# Reshaping a nanobody against a Peronosporaceae protein

The nanobody covers a largely helical surface, with adjoining loops and strands, where small hydrophobic side chains lie among charged ones. This surface belongs to a saccharopine dehydrogenase NADP binding domain-containing protein from Peronosporaceae, and the sequence shown may be just one domain.

Target: MPSTRNVTDKRFDVVVYGATGFTGSLVARYVAAESESAVGNPSAIKWALAARSATKLTQVKEQLKTELPEVDPALIDAIPVVVADSSNEESLVQMVQQTKVVVSLVGPYKLYGELLIKACAENGGALL

Starting nanobody: EVQLVESGGGLVQAGGSLRLSCVASGIDIELVGMAWYRQPPGNERDWVATIGSSATSYADSVKGRFTVSRDNAKNTLYLQMNSLEPEDTATYYCWDFAYHIWGQGTLVTVSS

This is the structural model for those sequences.
Amino acid sequence: MPSTRNVTDKRFDVVVYGATGFTGSLVARYVAAESESAVGNPSAIKWALAARSATKLTQVKEQLKTELPEVDPALIDAIPVVVADSSNEESLVQMVQQTKVVVSLVGPYKLYGELLIKACAENGGALL
Amino acid sequence: EVQLVESGGGLVQAGGSLRLSCVASGIDIELVGMAWYRQPPGNERDWVATIGSSATSYADSVKGRFTVSRDNAKNTLYLQMNSLEPEDTATYYCWDFAYHIWGQGTLVTVSS
């Protein structure tokens, strides 16, 4: 029977906003390991990378391919992405609505994080 | 509702070709990484191919014979399988990296 998913579940478990090479590398390695173990694991973590623009997300993925030559570049390309700008509250709300947890590496929070904190508080997202 | 539906399987002689389709609904395959897996009779599901935004990759056993592609206008993922061997006999599934779902599968049988 075809597999379907109830869309009232949030699409992602964790969205990493402002990914560094280290945090992005953890996601890339996780995705690579999961694809080798076969799909259908309900405990598998659904990740996405978020940044202020599609251009920035492309740059992050290309950097990850360079930093992680042992990881299949097609797997890095396959990591889901979300565009969200810390100065655009609507984009932050849409990001938070898609995930259970946001991990934000965009700093400093005092200057740029207030809209994200508000979006998480108002839309049931955990912020780390 | 997100759904993936595989089709195009069938019986083919060794050396033959088939093209499998995976029609997606509720998800935009242009924005999501996709993959093909297969499950040989009595065995675990094995990875076949992955397609991301710009890169593709293949299991060593299918390199040069299989090609993954997509038609974004039809929201459909394809697997072109050439030079089929009896060892390619399996149920083929597509998979998405966003929702972690797959379809019902489509059976490919390659006779010697």
């Amino acid at each position: 029977m075809p597999s379907t998913r109830n869309v009232t579940d949030k699409r992602f478990d964790v969205v990493v906003y402002g990914a560094t090479g280290f945090t992005g590398s953890l996601v890339a390695r996780y995705v690579a390991a999961e694809s080798e173990s076969a799909v259908g694991n309900p405990s598998a973590i659904k990740w996405a990378l978020a940044a202020r623009s599609a251009t920035k997300l492309t740059q992050v993925k290309e950097q990850l391919k360079t930093e992680l030559p042992e990881v299949d570049p097609a797997l890095i390309d396959a990591i889901p992405v979300v565009v969200a700008d810390s100065s655009n509250e609507e984009s932050l709300v849409q990001m938070v609505q898609q995930t259970k947890v946001v991990v934000s590496l965009v700093g400093p929070y005092k200057l740029y994080g207030e809209l994200l904190i508000k979006a998480c508080a108002e839309n049931g997202g955990a912020l780390l | 509702e997100v759904q993936l539906v595989e089709s195009g399987g069938g019986l083919v002689q060794a050396g033959g070709s088939l093209r499998l389709s995976c029609v997606a609904s509720g998800i935009d395959i242009e924005l999501v990484g996709m993959a093909w897996y297969r499950q040989p009779p009595g065995n675990e599901r094995d990875w076949v191919a992955t397609i991301g935004s710009s890169a593709t990759s293949y299991a060593d056993s299918v390199k040069g014979r299989f090609t993954v592609s997509r038609d974004n206008a039809k929201n459909t993922l394809y697997l072109q399988m050439n030079s089929l061997e009896p060892e390619d006999t399996a149920t083929y599934y597509c998979w998405d990296f966003a929702y972690h779902i797959w379809g019902q599968g489509t059976l490919v049988t390659v006779s010697s």

All structures here are computed, and every verdict on binding is a prediction drawn from a modelled interface, not a measurement. Numbering runs sequentially along each chain, without an antibody scheme. Mutations are always in the nanobody, and each variant is compared with the template, the best design so far.

At the start, the nanobody's CDR2 loop lies along target residues D72 to D77. CDR3 reaches target R5, R11 and a hydrophobic patch around A78, while framework residues Y37 and W102 rest against target V39.

## 1. F97R

F97, in CDR3, sits against target V31, L75, A78 and P80. The predicted effect of arginine is strongly negative. No reliable binding arrangement emerges, probably because these nonpolar neighbours cannot compensate for burying a charge.

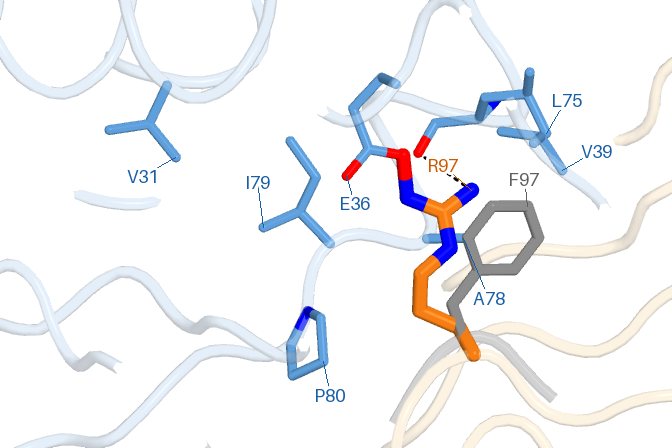
F97R near target V31, L75, A78 and P80, with the old side chain in gray, the new one in orange and target residues in blue. Here and below, any dashes link polar atoms that lie close in one sampled model; the text goes by what most predictions agree on, which may be fewer bonds.

## 2. F97Y+A98S

This variant adds a hydroxyl to F97, on the hydrophobic patch, and another to A98, which grazes target R11, F12, K46 and P80. The predicted effect is positive, and both mutations enter the template.

Y97 keeps contact with target L75 and A78, while S98 hydrogen-bonds to target R11 and rests on P80. Elsewhere, nanobody Y99 leaves target R5, and W102 loses a backbone hydrogen bond to target S3. Keeping the ring while adding a polar contact may explain the gain, but neither mutation can be credited alone.

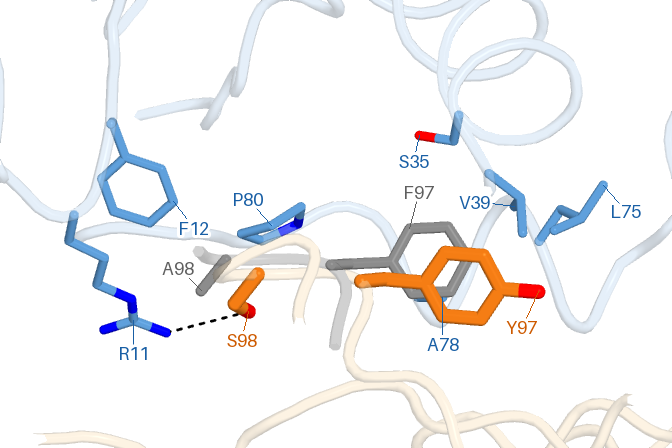
F97Y+A98S beside target R11, L75, A78 and P80.

## 3. T50D+S57N+Y99F

In CDR2, T50 touches target A74 and S57 hydrogen-bonds to target D72. Y99, in CDR3, leans on target R11. Together the mutations have a strongly negative predicted effect, leaving the nanobody's placement uncertain. Aspartate may be unwelcome beside an alanine in an acidic stretch, and asparagine may not reproduce the serine's bond.

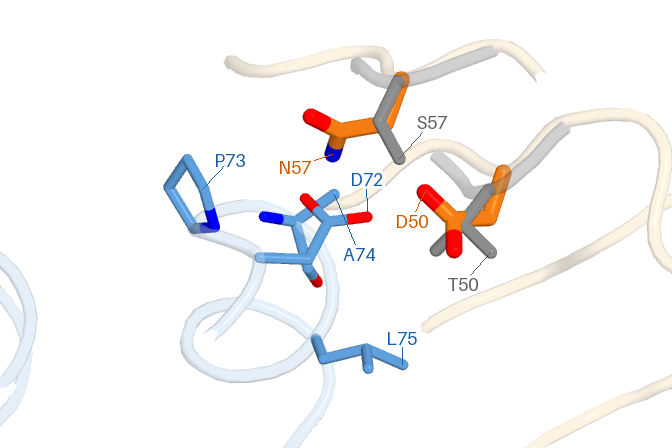
T50D+S57N overlaid on the template's pose, near target D72, P73, A74 and L75.

## 4. Y97H

Histidine replaces the CDR3 tyrosine lying against target L75 and A78. The predicted effect is negative, by a large margin.

H97 still touches A78 and hydrogen-bonds to target E36, but the nanobody shifts. Among other changes, its W47 replaces Y37 against target V39, S53 gains a backbone hydrogen bond to target D77, and S54 loses its bond to target K65. As with arginine, the likely lesson is that this patch prefers a more hydrophobic side chain. New hydrogen bonds do not guarantee a better interface.

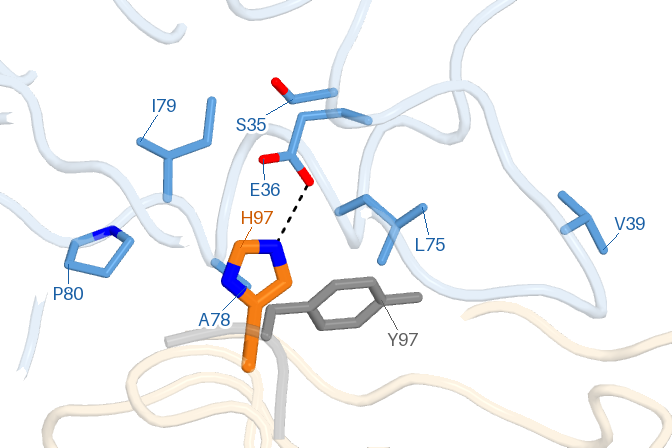
Y97H among target E36, V39, L75 and A78.

## 5. Y99E

Y99 lies against target R11, and this mutation exchanges its ring for a carboxylate. Here the predicted effect is positive, so E99 joins the template.

The glutamate forms salt bridges with target R5 and R11. Nanobody V2 also gains a backbone hydrogen bond with R5, and I101 meets target S3. Charge complementarity is the probable reason, since glutamate can pair with arginines in a way that neutral tyrosine cannot.

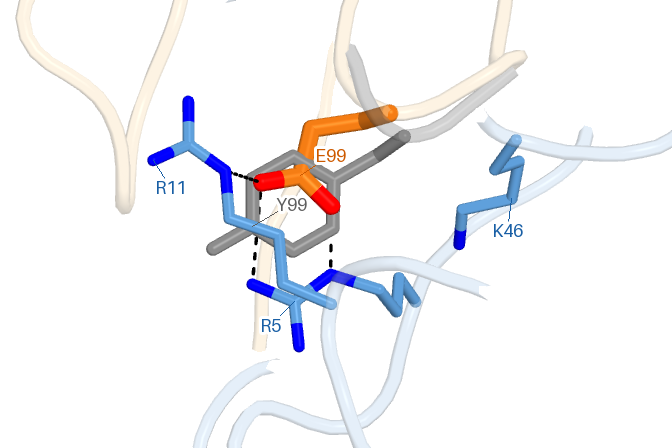
Y99E with target R5, R11 and K46.

## 6. G52V+S54A+I101N

In CDR2, G52 brushes target D77, and S54 hydrogen-bonds to target K65 and D77. I101, in CDR3, contacts target S3 and T4. The combination has a strongly negative predicted effect and yields no convincing complex. Alanine lacks the serine's bonding hydroxyl and valine may crowd the loop, although I101N could also contribute.

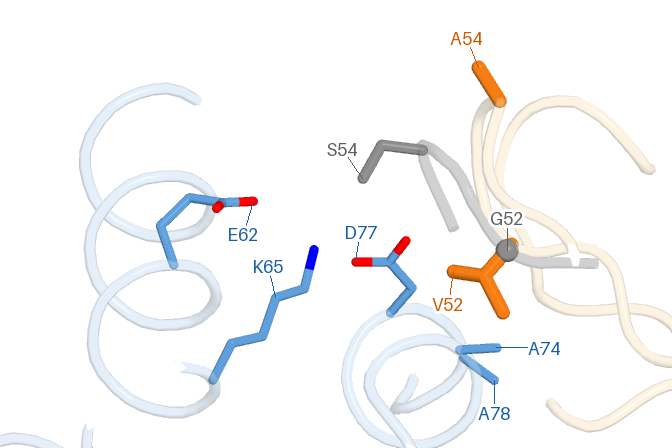
G52V+S54A superimposed on the template's pose, near target E62, K65 and D77.

## 7. H100E

H100, in CDR3, rests against target A44 and K46. With glutamate, the predicted effect is strongly negative. There is no dependable bound structure to explain why. A nearby lysine might seem to invite an acid, but the fit of the histidine ring may matter more than a possible charge pair.

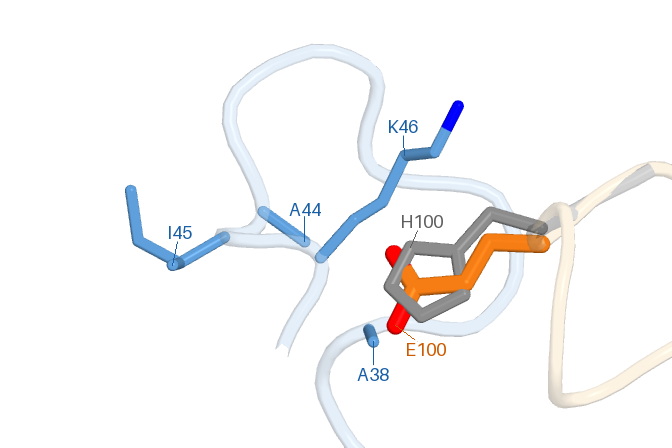
H100E placed on the template's pose, beside target A38, A44 and K46.

## 8. G52S+S54K+E99Y

G52 skims target D77, S54 bonds to target K65 and D77, and E99 pairs with target R5 and R11. Changing all three gives a large negative predicted effect, with no settled placement.

Restoring Y99 gives up the salt bridges, but an earlier template had a defined interface with that tyrosine, so suspicion falls on the CDR2 pair. Lysine may be too long for the serine's site and may be repelled by target K65.

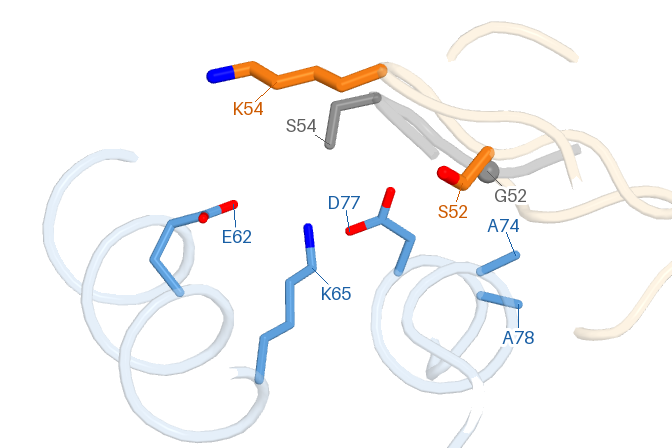
G52S+S54K overlaid on the template's pose, with target E62, K65 and D77.

## 9. G33Y+G52K+A55Y

G33, in CDR1, lightly touches target A78, and G52 just reaches target D77. A55 sits on target P73 and A74, with its backbone bonded to D77. The predicted effect is strongly negative, and the nanobody cannot be positioned reliably. Each mutation puts a large side chain where there was little or none, which suggests crowding.

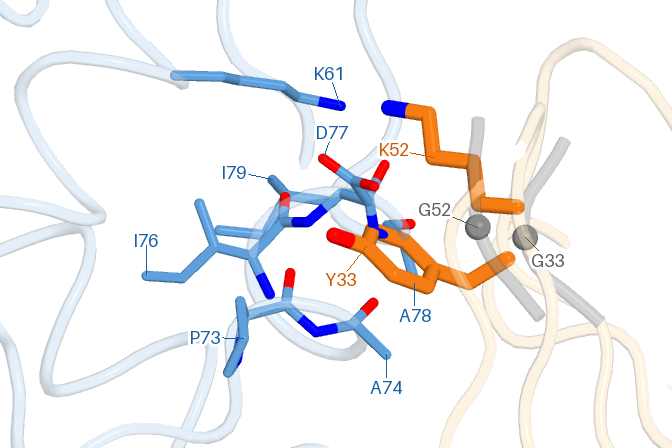
G33Y+G52K set on the template's pose, near target A74, D77 and A78.

## 10. S98W

S98, in CDR3, hydrogen-bonds to target R11 and touches P80. Tryptophan has a negative predicted effect.

Its ring spreads over target R11, F12, P80 and V81, but the serine's hydrogen bond disappears. Nanobody E1 also loses target T4, and V2 loses its backbone bond with target R5. The broader packing apparently does not repay the cost of accommodating it.

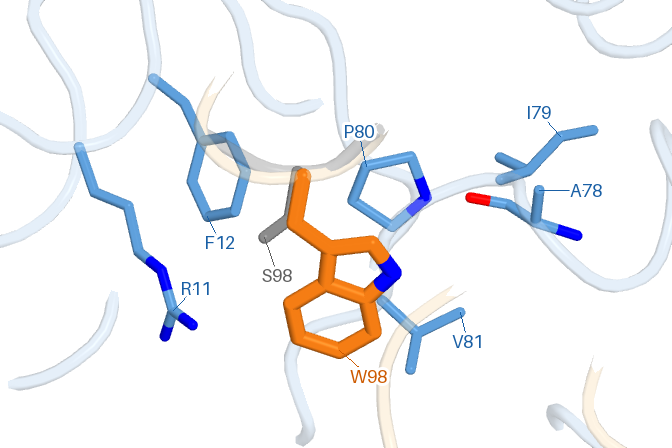
S98W against target R11, F12, P80 and V81.

## 11. E30R+S53Q

E30, in CDR1, has no lasting contact with the target, and S53, in CDR2, only grazes target D77. The predicted effect is roughly neutral, so the template stays. R30 finds no steady partner either. Q53 gains a backbone hydrogen bond to D77, perhaps offset by the loss of the bond between nanobody E1 and target T4.

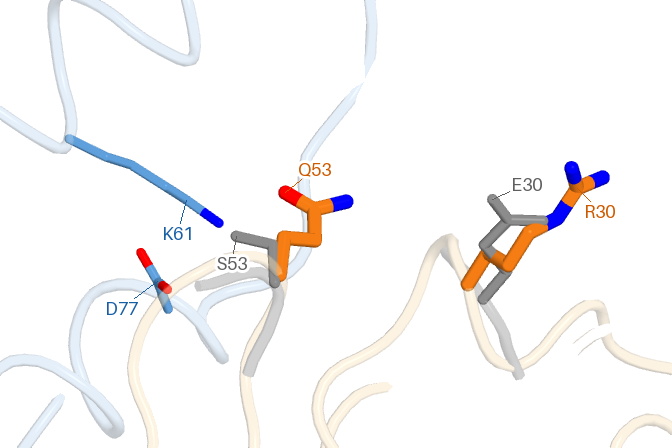
E30R+S53Q with target K61 and D77.

## 12. S53R+S57F+E99Q

S53 lies at the edge of target D77, S57 bonds to target D72, and E99 pairs with target R5 and R11. For this trio the predicted effect is strongly negative, and no trustworthy complex results. Phenylalanine cannot make the serine's hydrogen bond, and glutamine cannot form salt bridges. Either loss could matter, as could the added arginine.

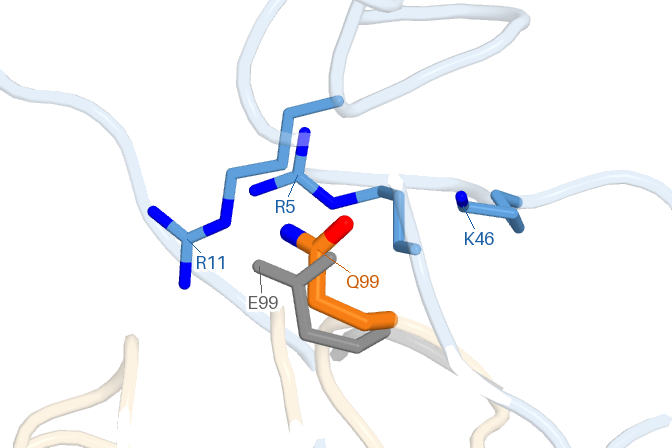
E99Q superimposed on the template's pose, beside target R5, R11 and K46.

## 13. S53A+S54Y+E99R

These mutations replace S53, which brushes target D77; S54, bonded to target K65 and D77; and E99, the partner of target R5 and R11. A strongly negative predicted effect follows, with the binding arrangement unresolved. R99 would probably face repulsion from the target's arginines, and Y54 may not fit the serine's space.

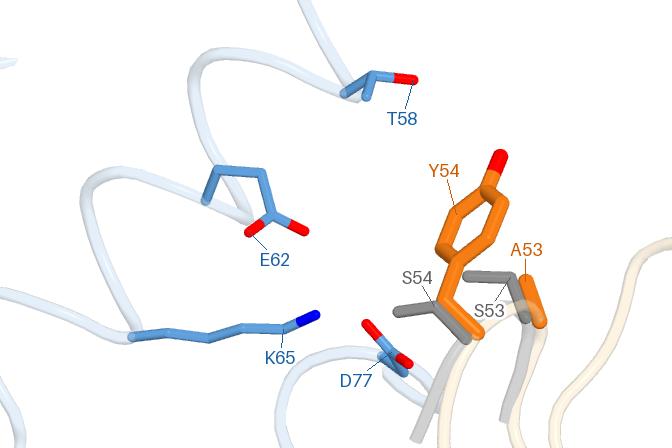
S53A+S54Y laid on the template's pose, near target T58, E62, K65 and D77.

## 14. V32Y+H100E+I101T

V32, in CDR1, makes glancing contact with target R11. H100 rests on target A44 and K46, and I101 on target S3 and T4. The predicted effect is strongly negative, without a credible bound structure. H100E did similar damage alone, so little can be inferred about its companions.

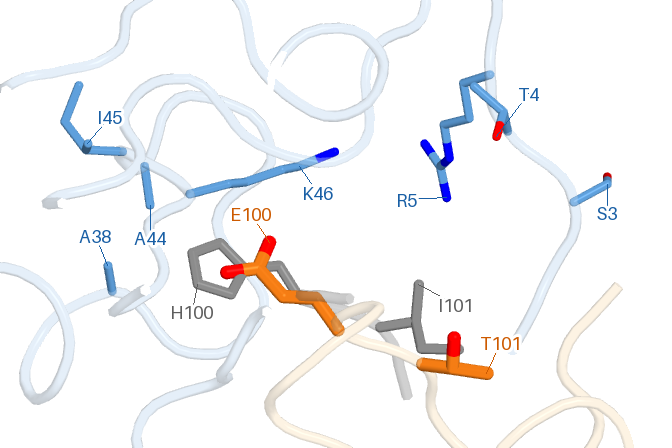
H100E+I101T with target S3, T4, A44 and K46.

## 15. E30R+V32N+S53Q

The pair from variant 11 returns with V32N. In the template, E30 has no steady partner, V32 skims target R11, and S53 skims target D77. The predicted effect is positive, and all three mutations are carried forward.

Q53 hydrogen-bonds to target T58 and, through its backbone, to D77. Nanobody L31 gains target V81 and W95 gains target G40, while E1 loses target T4 and V2 its backbone bond with target R5. V32N is the only difference from variant 11, so it tips the balance in this background. Its own contacts do not show why, as N32 still only grazes R11; it may help the loops settle differently.

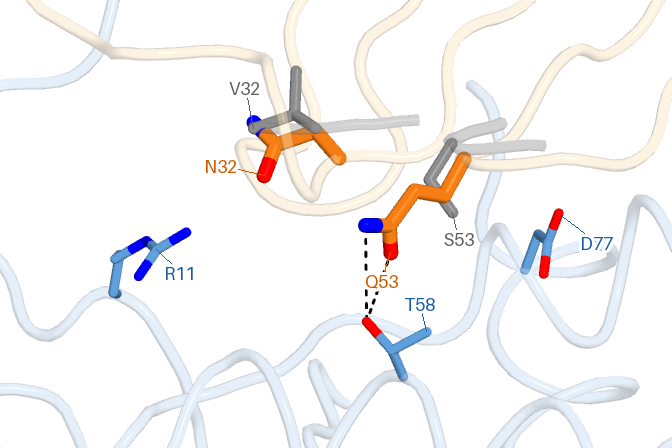
V32N+S53Q with target R11, T58 and D77.

## 16. S54T+S98V+I101K

S54 now bonds to target E62, K65 and D77, S98 rests on target P80, and I101 has no persistent contact. The predicted effect is negative, and the template is kept.

T54 retains K65 and D77 but loses E62. V98 adds contact with target F12, K101 finds no stable partner, and nanobody L31 leaves target V81. The branched side chains at 54 and 98 may disturb a close fit, though the three mutations cannot be separated.

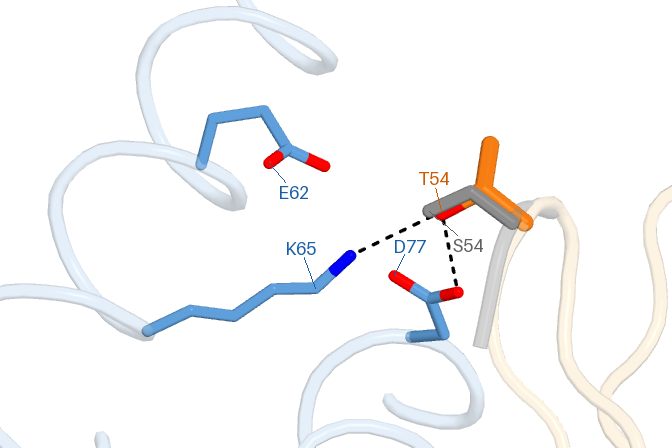
S54T beside target E62, K65 and D77.

## What this target wants from a binder

The best design is variant 15, which carries E30R+V32N+S53Q+F97Y+A98S+Y99E. It is predicted to bind far better than the start, and its interface is modelled with confidence.

Final nanobody: EVQLVESGGGLVQAGGSLRLSCVASGIDIRLNGMAWYRQPPGNERDWVATIGQSATSYADSVKGRFTVSRDNAKNTLYLQMNSLEPEDTATYYCWDYSEHIWGQGTLVTVSS

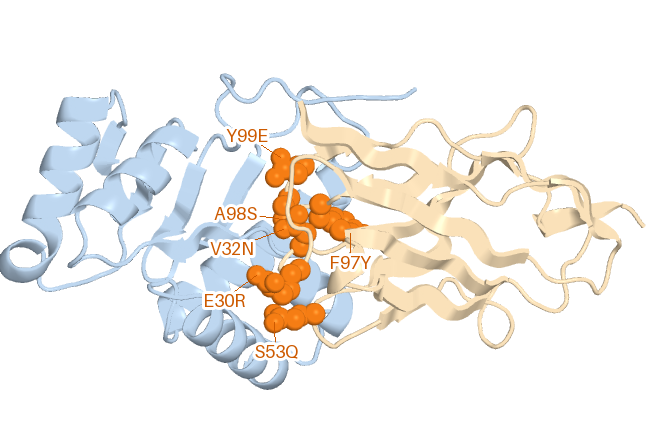
The whole final complex, with the target in pale blue, the nanobody in pale orange and side chains that differ from the start as orange spheres.

In CDR3, the predictions favor tyrosine or phenylalanine at 97 against the patch around target A78, a small residue such as serine at 98, glutamate at 99 facing target R11, and histidine at 100 against target K46. Nanobody Y37, W95 and W102 surround target V39, though none was varied.

In CDR2, they favor a compact loop that hydrogen-bonds to target D77 through the backbone of positions 53 to 55. S54 also engages target E62 and K65, and S57 engages target D72. Q53 reaches target T58 when accompanied by R30 and N32.

The predictions argue against arginine or histidine at 97, tryptophan at 98 and glutamate at 100. Less directly, because these mutations came in combinations, they discourage a positive charge at 99 and extra bulk at 33, 52, 54, 55 and 57.